Scientist: The target is an (S)-ureidoglycine aminohydrolase cupin domain-containing protein from Candidatus Aquiluna sp. IMCC13023, possibly just one domain of it: MNLYETDVTNITEIMAGPWKAIKVVDATPGETLEFSTDGEEHGVFVIEGSFVATIPDGSTFEFKKDMSMTLASGGAASVVAGPEGFKICQVTMRVD

The starting binder is an antibody Fv: VH: EVKLEESGGGLVQPGRSMKLSCVASGFPLQNYALNWVRQSPEKGLEWIAQIFIKHFDGETYYSDSVKGRFTISRDDSKSSVYLQMKNLRSEDMGIYYCTWERIDSSNWGQGTSVTVSS VL: DVVMTQTPLSLPVSLGDQASISCRSSQSVQRSSGTDFLHWYLQKPGQSPKLLIHRASNRASGVPDRFSGSGSGTDFTLKISRVEAEDLGVYFCSQRNHYPPTFGGGTKLELK

Modelled complex:
Amino acid sequence: MNLYETDVTNITEIMAGPWKAIKVVDATPGETLEFSTDGEEHGVFVIEGSFVATIPDGSTFEFKKDMSMTLASGGAASVVAGPEGFKICQVTMRVD
Amino acid sequence: EVKLEESGGGLVQPGRSMKLSCVASGFPLQNYALNWVRQSPEKGLEWIAQIFIKHFDGETYYSDSVKGRFTISRDDSKSSVYLQMKNLRSEDMGIYYCTWERIDSSNWGQGTSVTVSS
Amino acid sequence: DVVMTQTPLSLPVSLGDQASISCRSSQSVQRSSGTDFLHWYLQKPGQSPKLLIHRASNRASGVPDRFSGSGSGTDFTLKISRVEAEDLGVYFCSQRNHYPPTFGGGTKLELK
């Protein structure tokens, strides 16, 4: 599947695994994005650019090209895009 | 409640200086990039400057119309962002907003008015 | 800089009318993902601008579904299916794909 050439947004019509969504997300410099999970997990792979994630205890983590961020069920992160923005592949998976 | 509150505007003569303040509440300002945007009847809405968080070396960006004259800065211990404006011109007149860009919501302050007049 | 051109400059309406506002950019505001970084704001008298639509077609939180955005690349449209009194004010489009971010000149939605 080519995410740049298809409008397929419902991965469960194509694949039988625990997948809920696989999508590309773009952000411009300094833009803020919120992640939270309930009954699901996120896997995030950085294609381009960078961001800093802040979790509820105040800890911060930088993610750059070729790095991955994972967010287990019940997690939360607030993300701010770096000066070049970012492009990520986000995978959302069901969990029991 | 997220709130941005600008202050420090007023009447100023051409060639003089003025410093604007933006106080943030309801969120940890230190984790976010902020902007200044101005609005004038003549030029409408104009982006002026952006400041990034300390993790990105506090990098700053400016519109060409103010580069070299204006300085954006932050003091996270006071939850504040500033705009130091030097050598003010008549074309700098307008309402100055401090803004926080979030993907699906608008966080602009109410603005502070700058009048440049002799 | 990317020039954002809005038409019309003024749009007189009666309440209940459908309204349509156009925004054209001098360069594509689409990134390689296919996302159009084109946003719409409403400014009511005495207030700061408020986000209505982000990324061409996504309504911001709390925005009624009578507002819809469409278009891609360089040509974008904001539609209001039935104008209400609270919709009166000035509408701005904005692009954030190219440095520096830029705004359209505004469209005033006003009663006839």

Where does it sit?

Colleague: Mostly on target strands, around Asp26 to Leu33 and Val52, and on the Gly82–Pro83 loop. H: and L: mark the binder's heavy and light chains, each numbered sequentially, while unprefixed residues are the target's. All structures and binding outcomes here are computational estimates, and none has been measured.

Scientist: H:Arg102 rests against Thr32, while L:Tyr99 has no lasting contact. What about lysine in place of H:Arg102 and arginine in place of L:Tyr99?

Colleague: Predicted affinity rises, making this mutant the running best. The lysine keeps Thr32 and adds a salt bridge to Glu34. The arginine lies against Pro29 and hydrogen-bonds to the Pro83 backbone. Together these gains probably outweigh L:Arg55 losing Asp26 and Glu31.

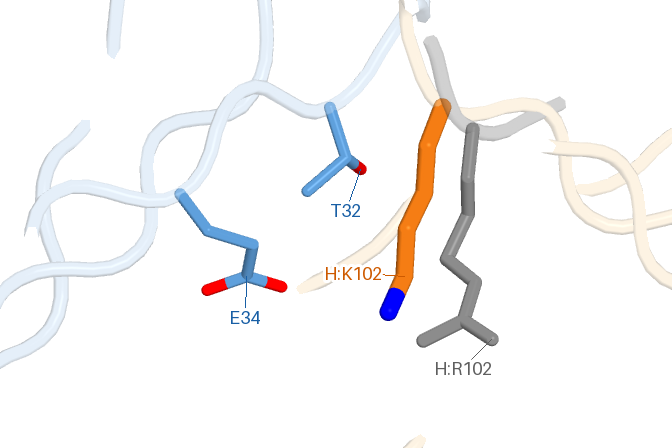
Lysine (new, orange) in place of H:Arg102 (old, gray), with target residues Thr32 and Glu34 in blue. Dashes in these pictures mark polar contacts in a single prediction; the description keeps to bonds found in a majority of the models.

Scientist: H:Tyr32 touches Thr32 and hydrogen-bonds to Ser78. What about leucine in place of H:Tyr32, with tyrosine in place of H:Lys102, the Glu34 partner?

Colleague: The calculation disfavors them. Leucine makes no stable contact, and the new tyrosine touches Thr32 and Glu34 but trades the salt bridge for a hydrogen bond. Losing that charge pairing may be the cost.

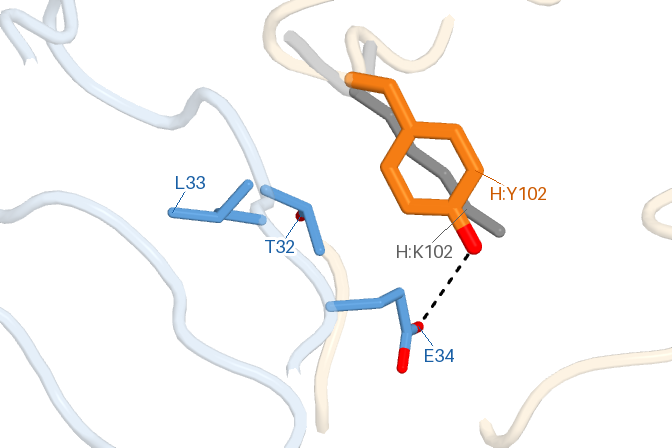
Tyrosine in place of H:Lys102, beside Thr32, Leu33 and Glu34.

Scientist: L:Ser32 hydrogen-bonds to Lys87, and L:Arg99 reaches Pro29 and Pro83. How do tyrosine in place of L:Ser32 and glutamate in place of L:Arg99 fare?

Colleague: They are predicted to weaken binding. Tyrosine spreads over Asp26, Glu48, Phe86 and Lys87, but L:Arg31 loses its salt bridge to Asp26. Glutamate only grazes Pro29 and cannot donate a hydrogen bond to the Pro83 backbone, which plausibly contributes.

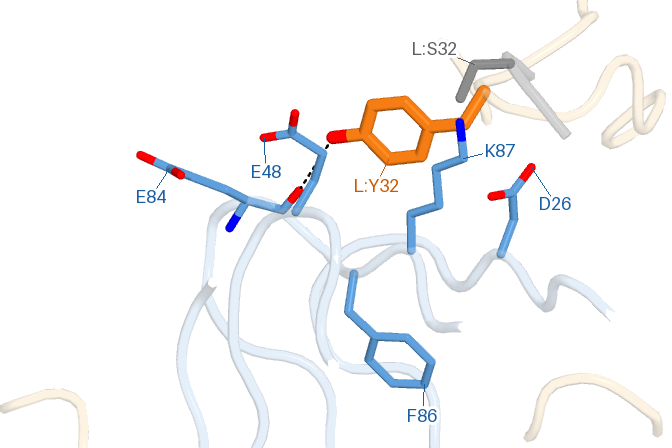
Tyrosine in place of L:Ser32, with Asp26, Glu48, Glu84, Phe86 and Lys87.

Scientist: H:Phe52 covers Pro29, Gly30, Gly82 and Pro83, and H:Ile53 meets Val52. What of tyrosine in place of H:Phe52 and alanine in place of H:Ile53?

Colleague: Predicted affinity falls sharply. Tyrosine keeps the ring's contacts and hydrogen-bonds to the Gly30 backbone, but alanine no longer reaches Val52. Lost hydrophobic packing is a likely cause, though burying a hydroxyl could also hurt.

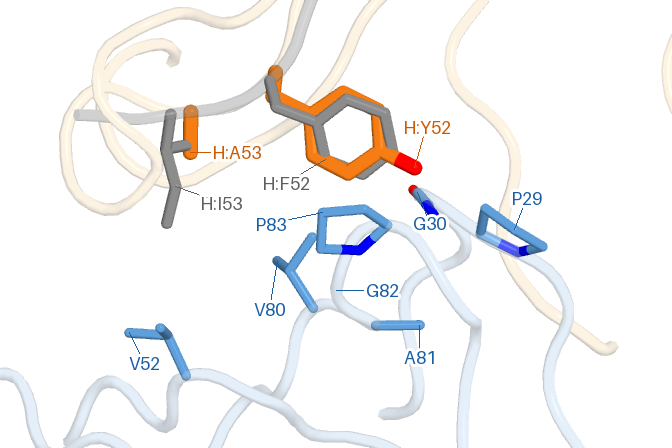
Tyrosine in place of H:Phe52 and alanine in place of H:Ile53, near Pro29, Gly30, Val52 and Pro83.

Scientist: H:Phe56 contacts Phe51, Val52 and Ala81 through Pro83, while L:Phe37 touches Asp26 and Thr28. Suppose we have isoleucine in place of H:Phe56 and tryptophan in place of L:Phe37?

Colleague: That mutant is strongly disfavored by the calculation. Tryptophan adds Ala27 and Glu31, but isoleucine retains only Pro83. A smaller, branched side chain probably cannot span the patch the flat ring covers.

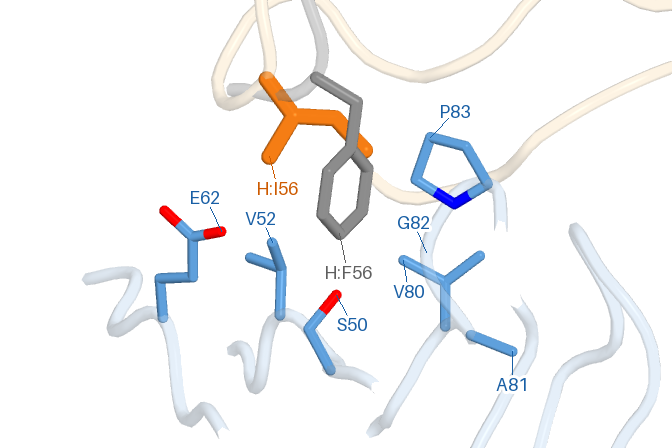
Isoleucine in place of H:Phe56, with Val52, Ala81, Gly82 and Pro83.

Scientist: And valine in place of H:Phe52, on those prolines and glycines, with leucine in place of L:Ser33, which hydrogen-bonds to Asp26?

Colleague: Predicted affinity falls steeply. No reliable bound arrangement emerges, so contacts cannot explain why. Chemically, the swaps remove a broad ring and a hydroxyl, and either might matter.

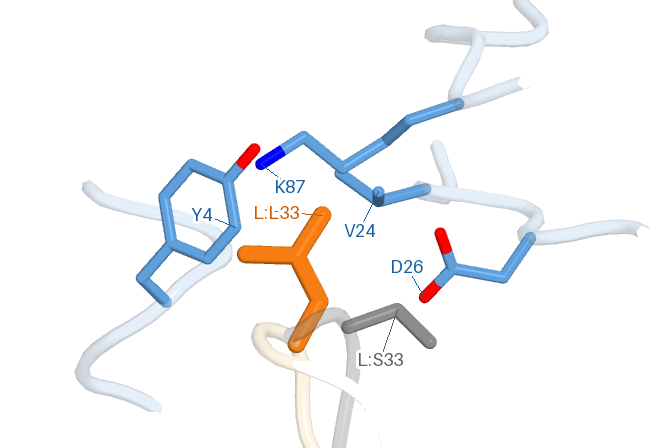
Leucine in place of L:Ser33, overlaid on the running best's pose, near Tyr4, Val24, Asp26 and Lys87.

Scientist: What happens with tyrosine in place of H:Ile53, against Val52, and asparagine in place of H:Lys102, against Thr32 and Glu34?

Colleague: The pair is predicted to weaken binding greatly. Tyrosine keeps Val52 and adds Val80, and asparagine hydrogen-bonds to Thr32. But the Glu34 salt bridge disappears, and H:Phe56 loses Phe51 and Ala81, perhaps displaced by the bulkier tyrosine.

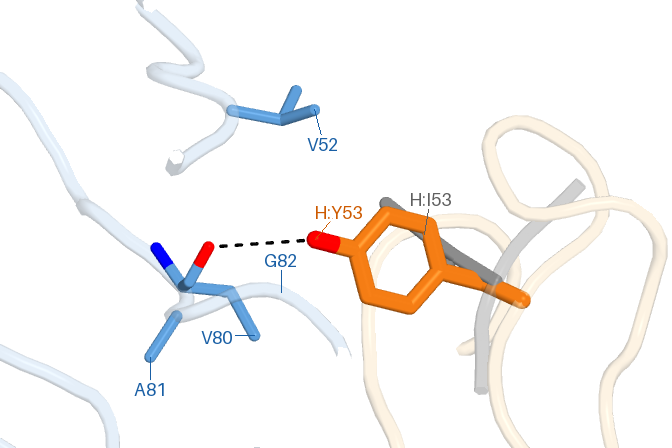
Tyrosine in place of H:Ile53, with Val52, Val80, Ala81 and Gly82.

Scientist: H:Gln50 hydrogen-bonds to the Pro29 backbone. What about glycine in place of H:Gln50, plus isoleucine in place of H:Tyr32, by Thr32 and Ser78?

Colleague: Predicted affinity falls. Isoleucine only brushes Thr32 and Val80, and glycine has no side chain to reach Pro29. That lost bond may matter, as may L:Arg31 and L:Ser32 letting go of Asp26 and Lys87.

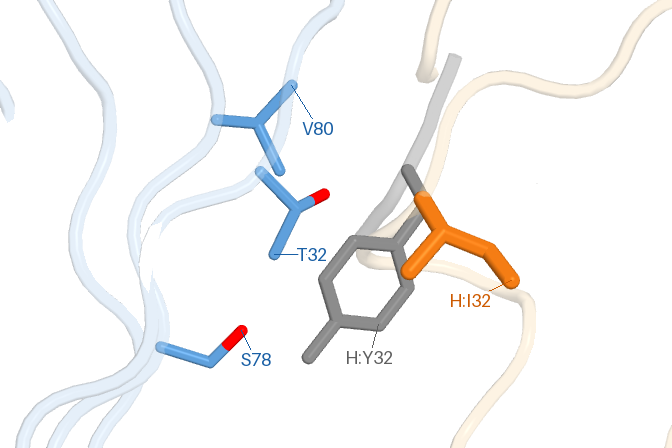
Isoleucine in place of H:Tyr32, near Thr32, Ser78 and Val80.

Scientist: Consider arginine in place of H:Phe56, the ring spanning Val52 and Pro83, and aspartate in place of L:Ser32, the Lys87 partner.

Colleague: This mutant is disfavored by the calculation. Arginine gains a hydrogen bond to Ser50 and a salt bridge to Glu62 but drops Phe51 and Ala81. Aspartate hardly meets Lys87 despite their opposite charges, and H:Lys102 loses its salt bridge. The new polar contacts apparently fail to repay those losses.

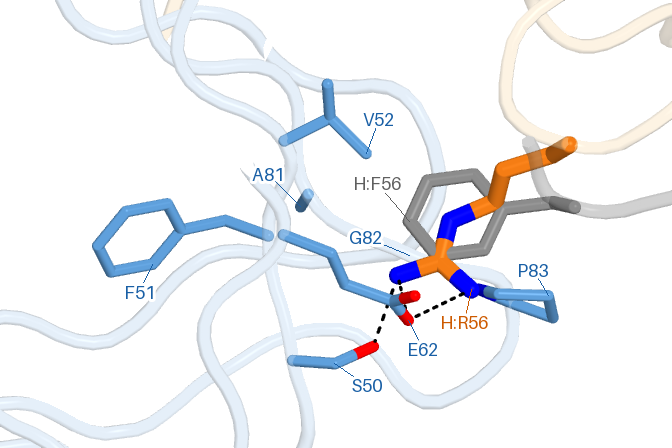
Arginine in place of H:Phe56, with Ser50, Val52, Glu62 and Pro83.

Scientist: How about tryptophan in place of H:Tyr32 and arginine in place of L:Ser32, where the old residues hydrogen-bond to Ser78 and Lys87, respectively?

Colleague: Those swaps are predicted to weaken binding. Tryptophan still touches Thr32 and Ser78, without the hydrogen bond. Arginine finds no lasting partner, possibly because Lys87 repels it.

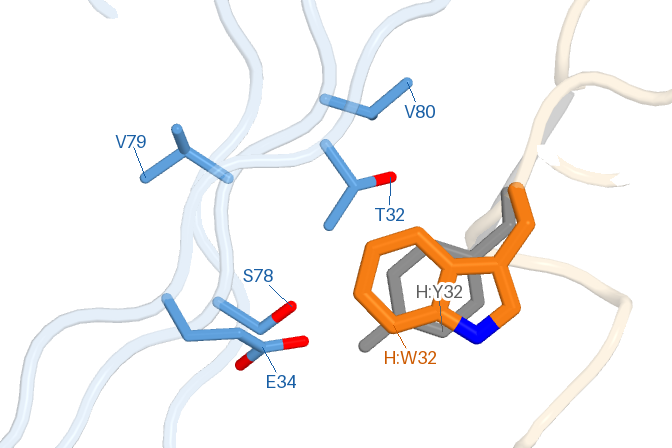
Tryptophan in place of H:Tyr32, with Thr32, Glu34, Ser78 and Val80.

Scientist: H:His55 touches Val52, while L:Arg31 touches Thr28 and forms a salt bridge with Asp26. What of glutamine in place of H:His55 and threonine in place of L:Arg31?

Colleague: The calculation favors them, and both join the running best. Glutamine keeps Val52 and hydrogen-bonds to Thr60. The new threonine and L:Thr35 now both hydrogen-bond to Asp26, and L:Arg96 meets Thr28. A shorter side chain may let the light-chain loop settle around Asp26, though either swap could be responsible for the gain.

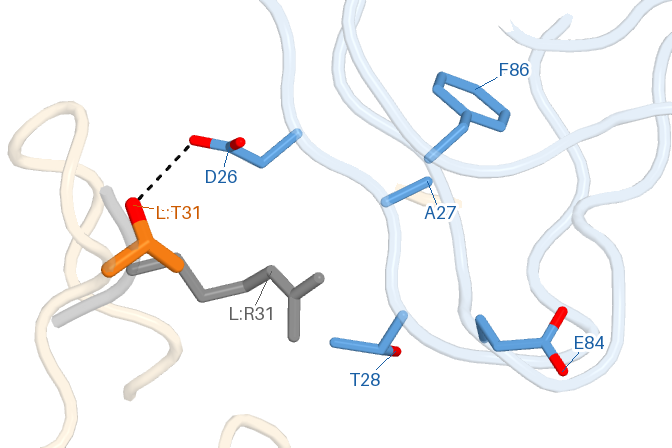
Threonine in place of L:Arg31, with Asp26, Ala27 and Thr28.

Scientist: On that background, H:Tyr32 still contacts Thr32 and Ser78, and L:Phe37 covers Asp26 through Thr28. What about valine in place of H:Tyr32 and isoleucine in place of L:Phe37?

Colleague: Predicted affinity rises, so this becomes the running best. Valine only skims Thr32 and isoleucine keeps just Thr28, so their own contacts don't explain it. However, L:Arg55 regains its Glu31 salt bridge and its hydrogen bond to the Asp26 backbone. Perhaps removing the light-chain ring makes room for it.

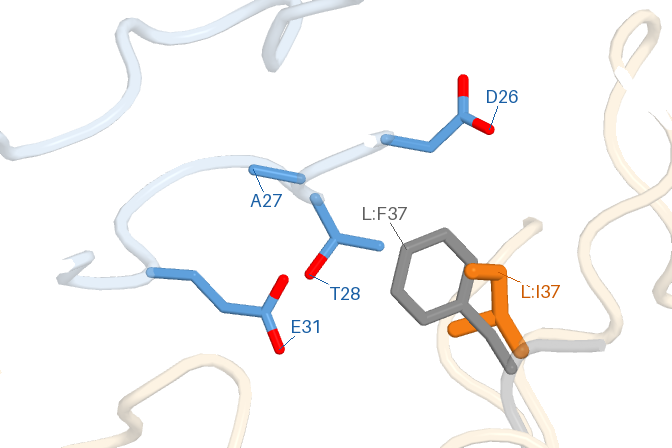
Isoleucine in place of L:Phe37, with Asp26, Ala27, Thr28 and Glu31.

Scientist: H:Glu101 pairs backbone to backbone with Thr32. How does alanine in place of H:Glu101 fare, alongside histidine in place of H:Gln50, the Pro29 partner?

Colleague: Together they are predicted to weaken binding. Alanine preserves the backbone pairing, but histidine makes only glancing contact with Pro29 and Gly30. H:Tyr61 also leaves Pro83, and L:Arg99 leaves Pro29. A looser hold on these prolines seems the likelier cause.

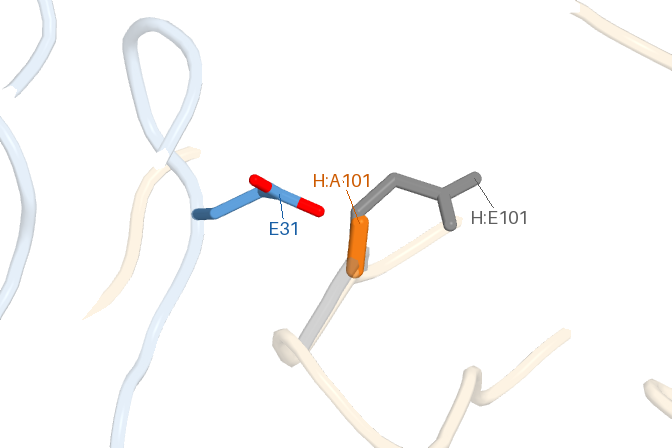
Alanine in place of H:Glu101, beside Glu31.

Scientist: H:Ala33 sits against Gly30, and H:Ile53 now touches Val52 and Val80. What about lysine in place of H:Ala33 and valine in place of H:Ile53?

Colleague: Predicted affinity falls a long way. Lysine stays on Gly30 and hydrogen-bonds to the Pro29 backbone, while H:Gln50 loses its own bond there. Valine keeps only Val80. Crowding by the long lysine and lost packing on Val52 could both contribute.

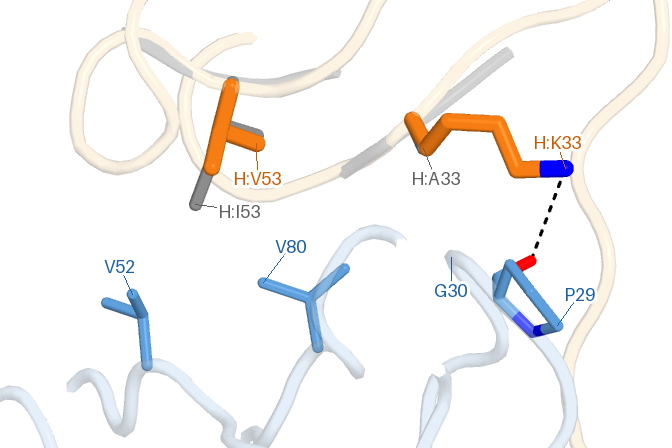
Lysine in place of H:Ala33 and valine in place of H:Ile53, with Pro29, Gly30, Val52 and Val80.

Scientist: H:Trp100 leans on Thr32 and hydrogen-bonds to it. Suppose we have asparagine in place of H:Trp100, and aspartate in place of H:Phe52 on the proline–glycine patch?

Colleague: The calculation heavily disfavors that mutant. Aspartate scarcely reaches Pro83, and asparagine has no stable contact. Short polar side chains probably leave gaps where the rings sit, and that patch offers no countercharge for aspartate.

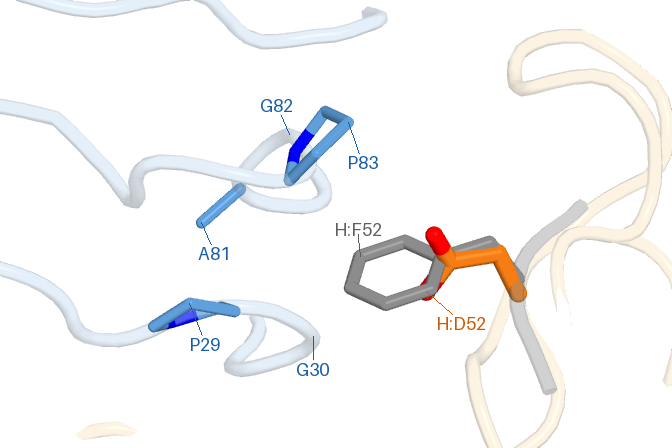
Aspartate in place of H:Phe52, with Pro29, Gly30, Gly82 and Pro83.

Scientist: H:Phe52 and H:Phe56 both contact Gly82 and Pro83. What of tyrosine in place of H:Phe52 with isoleucine in place of H:Phe56?

Colleague: Predicted affinity falls. Tyrosine again keeps its patch and bonds to the Gly30 backbone, while isoleucine again holds only Pro83. H:Gln55 also loses its hydrogen bond to Thr60. Reduced packing around Val52 is a plausible cause.

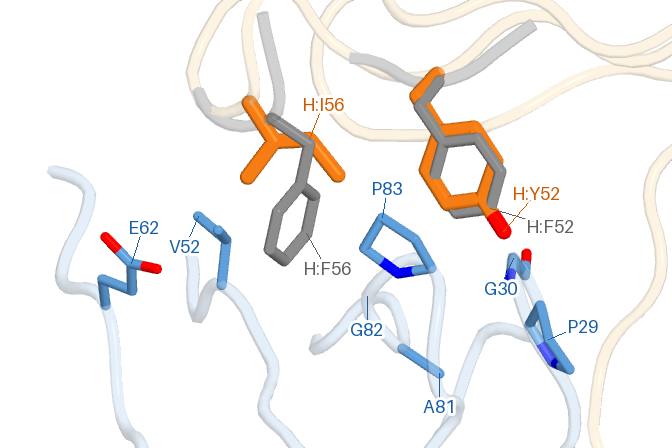
Tyrosine in place of H:Phe52 and isoleucine in place of H:Phe56, near Gly30, Val52, Gly82 and Pro83.

Scientist: And on that same surface, tryptophan in place of H:Phe52 with tyrosine in place of H:Phe56?

Colleague: This pair is predicted to weaken binding. Most packing survives, tryptophan hydrogen-bonds to the Ala81 backbone, and tyrosine bonds to Ser50 and the Phe51 backbone. The contacts don't readily explain the result, although stripping water from polar groups can cost more than their new bonds return.

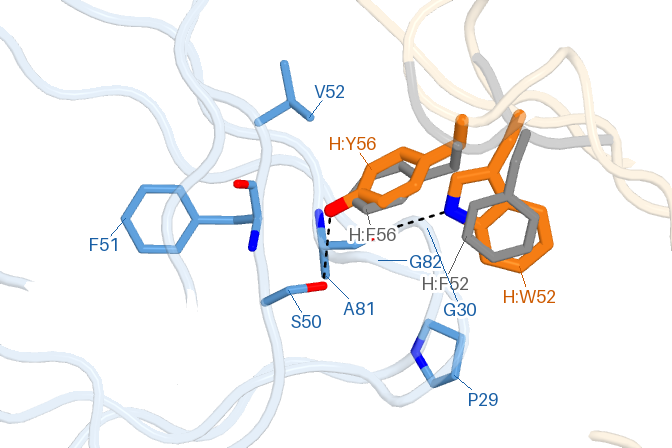
Tryptophan in place of H:Phe52 and tyrosine in place of H:Phe56, with Pro29, Ser50, Phe51 and Ala81.

Scientist: Which design is best overall?

Colleague: The one carrying H:Val32, H:Gln55, H:Lys102, L:Thr31, L:Ile37 and L:Arg99. Its interface is confidently modelled, and the calculation favors it far above the start. Its sequence is: VH: EVKLEESGGGLVQPGRSMKLSCVASGFPLQNVALNWVRQSPEKGLEWIAQIFIKQFDGETYYSDSVKGRFTISRDDSKSSVYLQMKNLRSEDMGIYYCTWEKIDSSNWGQGTSVTVSS VL: DVVMTQTPLSLPVSLGDQASISCRSSQSVQTSSGTDILHWYLQKPGQSPKLLIHRASNRASGVPDRFSGSGSGTDFTLKISRVEAEDLGVYFCSQRNHRPPTFGGGTKLELK

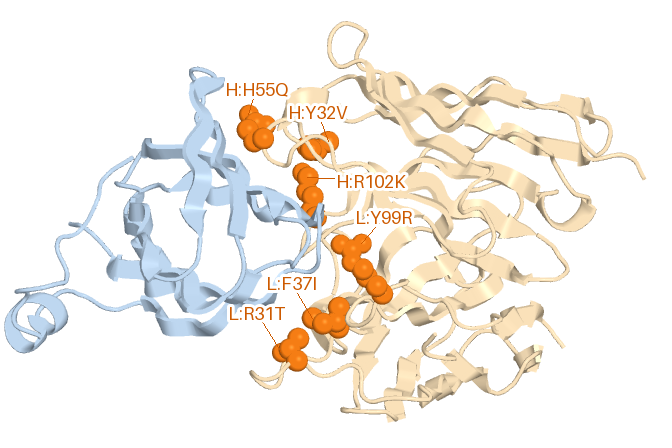
The final complex, with the target pale blue, the binder pale orange and side chains that differ from the start as orange spheres.

Scientist: So what does this target want from a binder?

Colleague: The predictions favor a hydrophobic core: H:Phe52 over Pro29, Gly30, Gly82 and Pro83, with H:Ile53 and H:Phe56 around Val52. Nearby, they favor a small H:Ala33, H:Gln50 bonding to Pro29, and H:Trp100 against Thr32, where the H:Glu101 and H:Ile103 backbones pair with the target strand.

Around that core, they favor positive side chains facing Glu31 and Glu34, and hydrogen-bond donors such as H:Gln55 for Thr60 and L:Arg99 for Pro83. Small light-chain serines and threonines appear to suit Asp26 and Lys87, while H:32 and L:37 can do without rings.

Mutants that shrink the core side chains, add polar groups to them, or put bulk or charge at L:32 are disfavored, even when new hydrogen bonds appear. Since every mutant pairs two swaps, each preference for a single position remains an inference.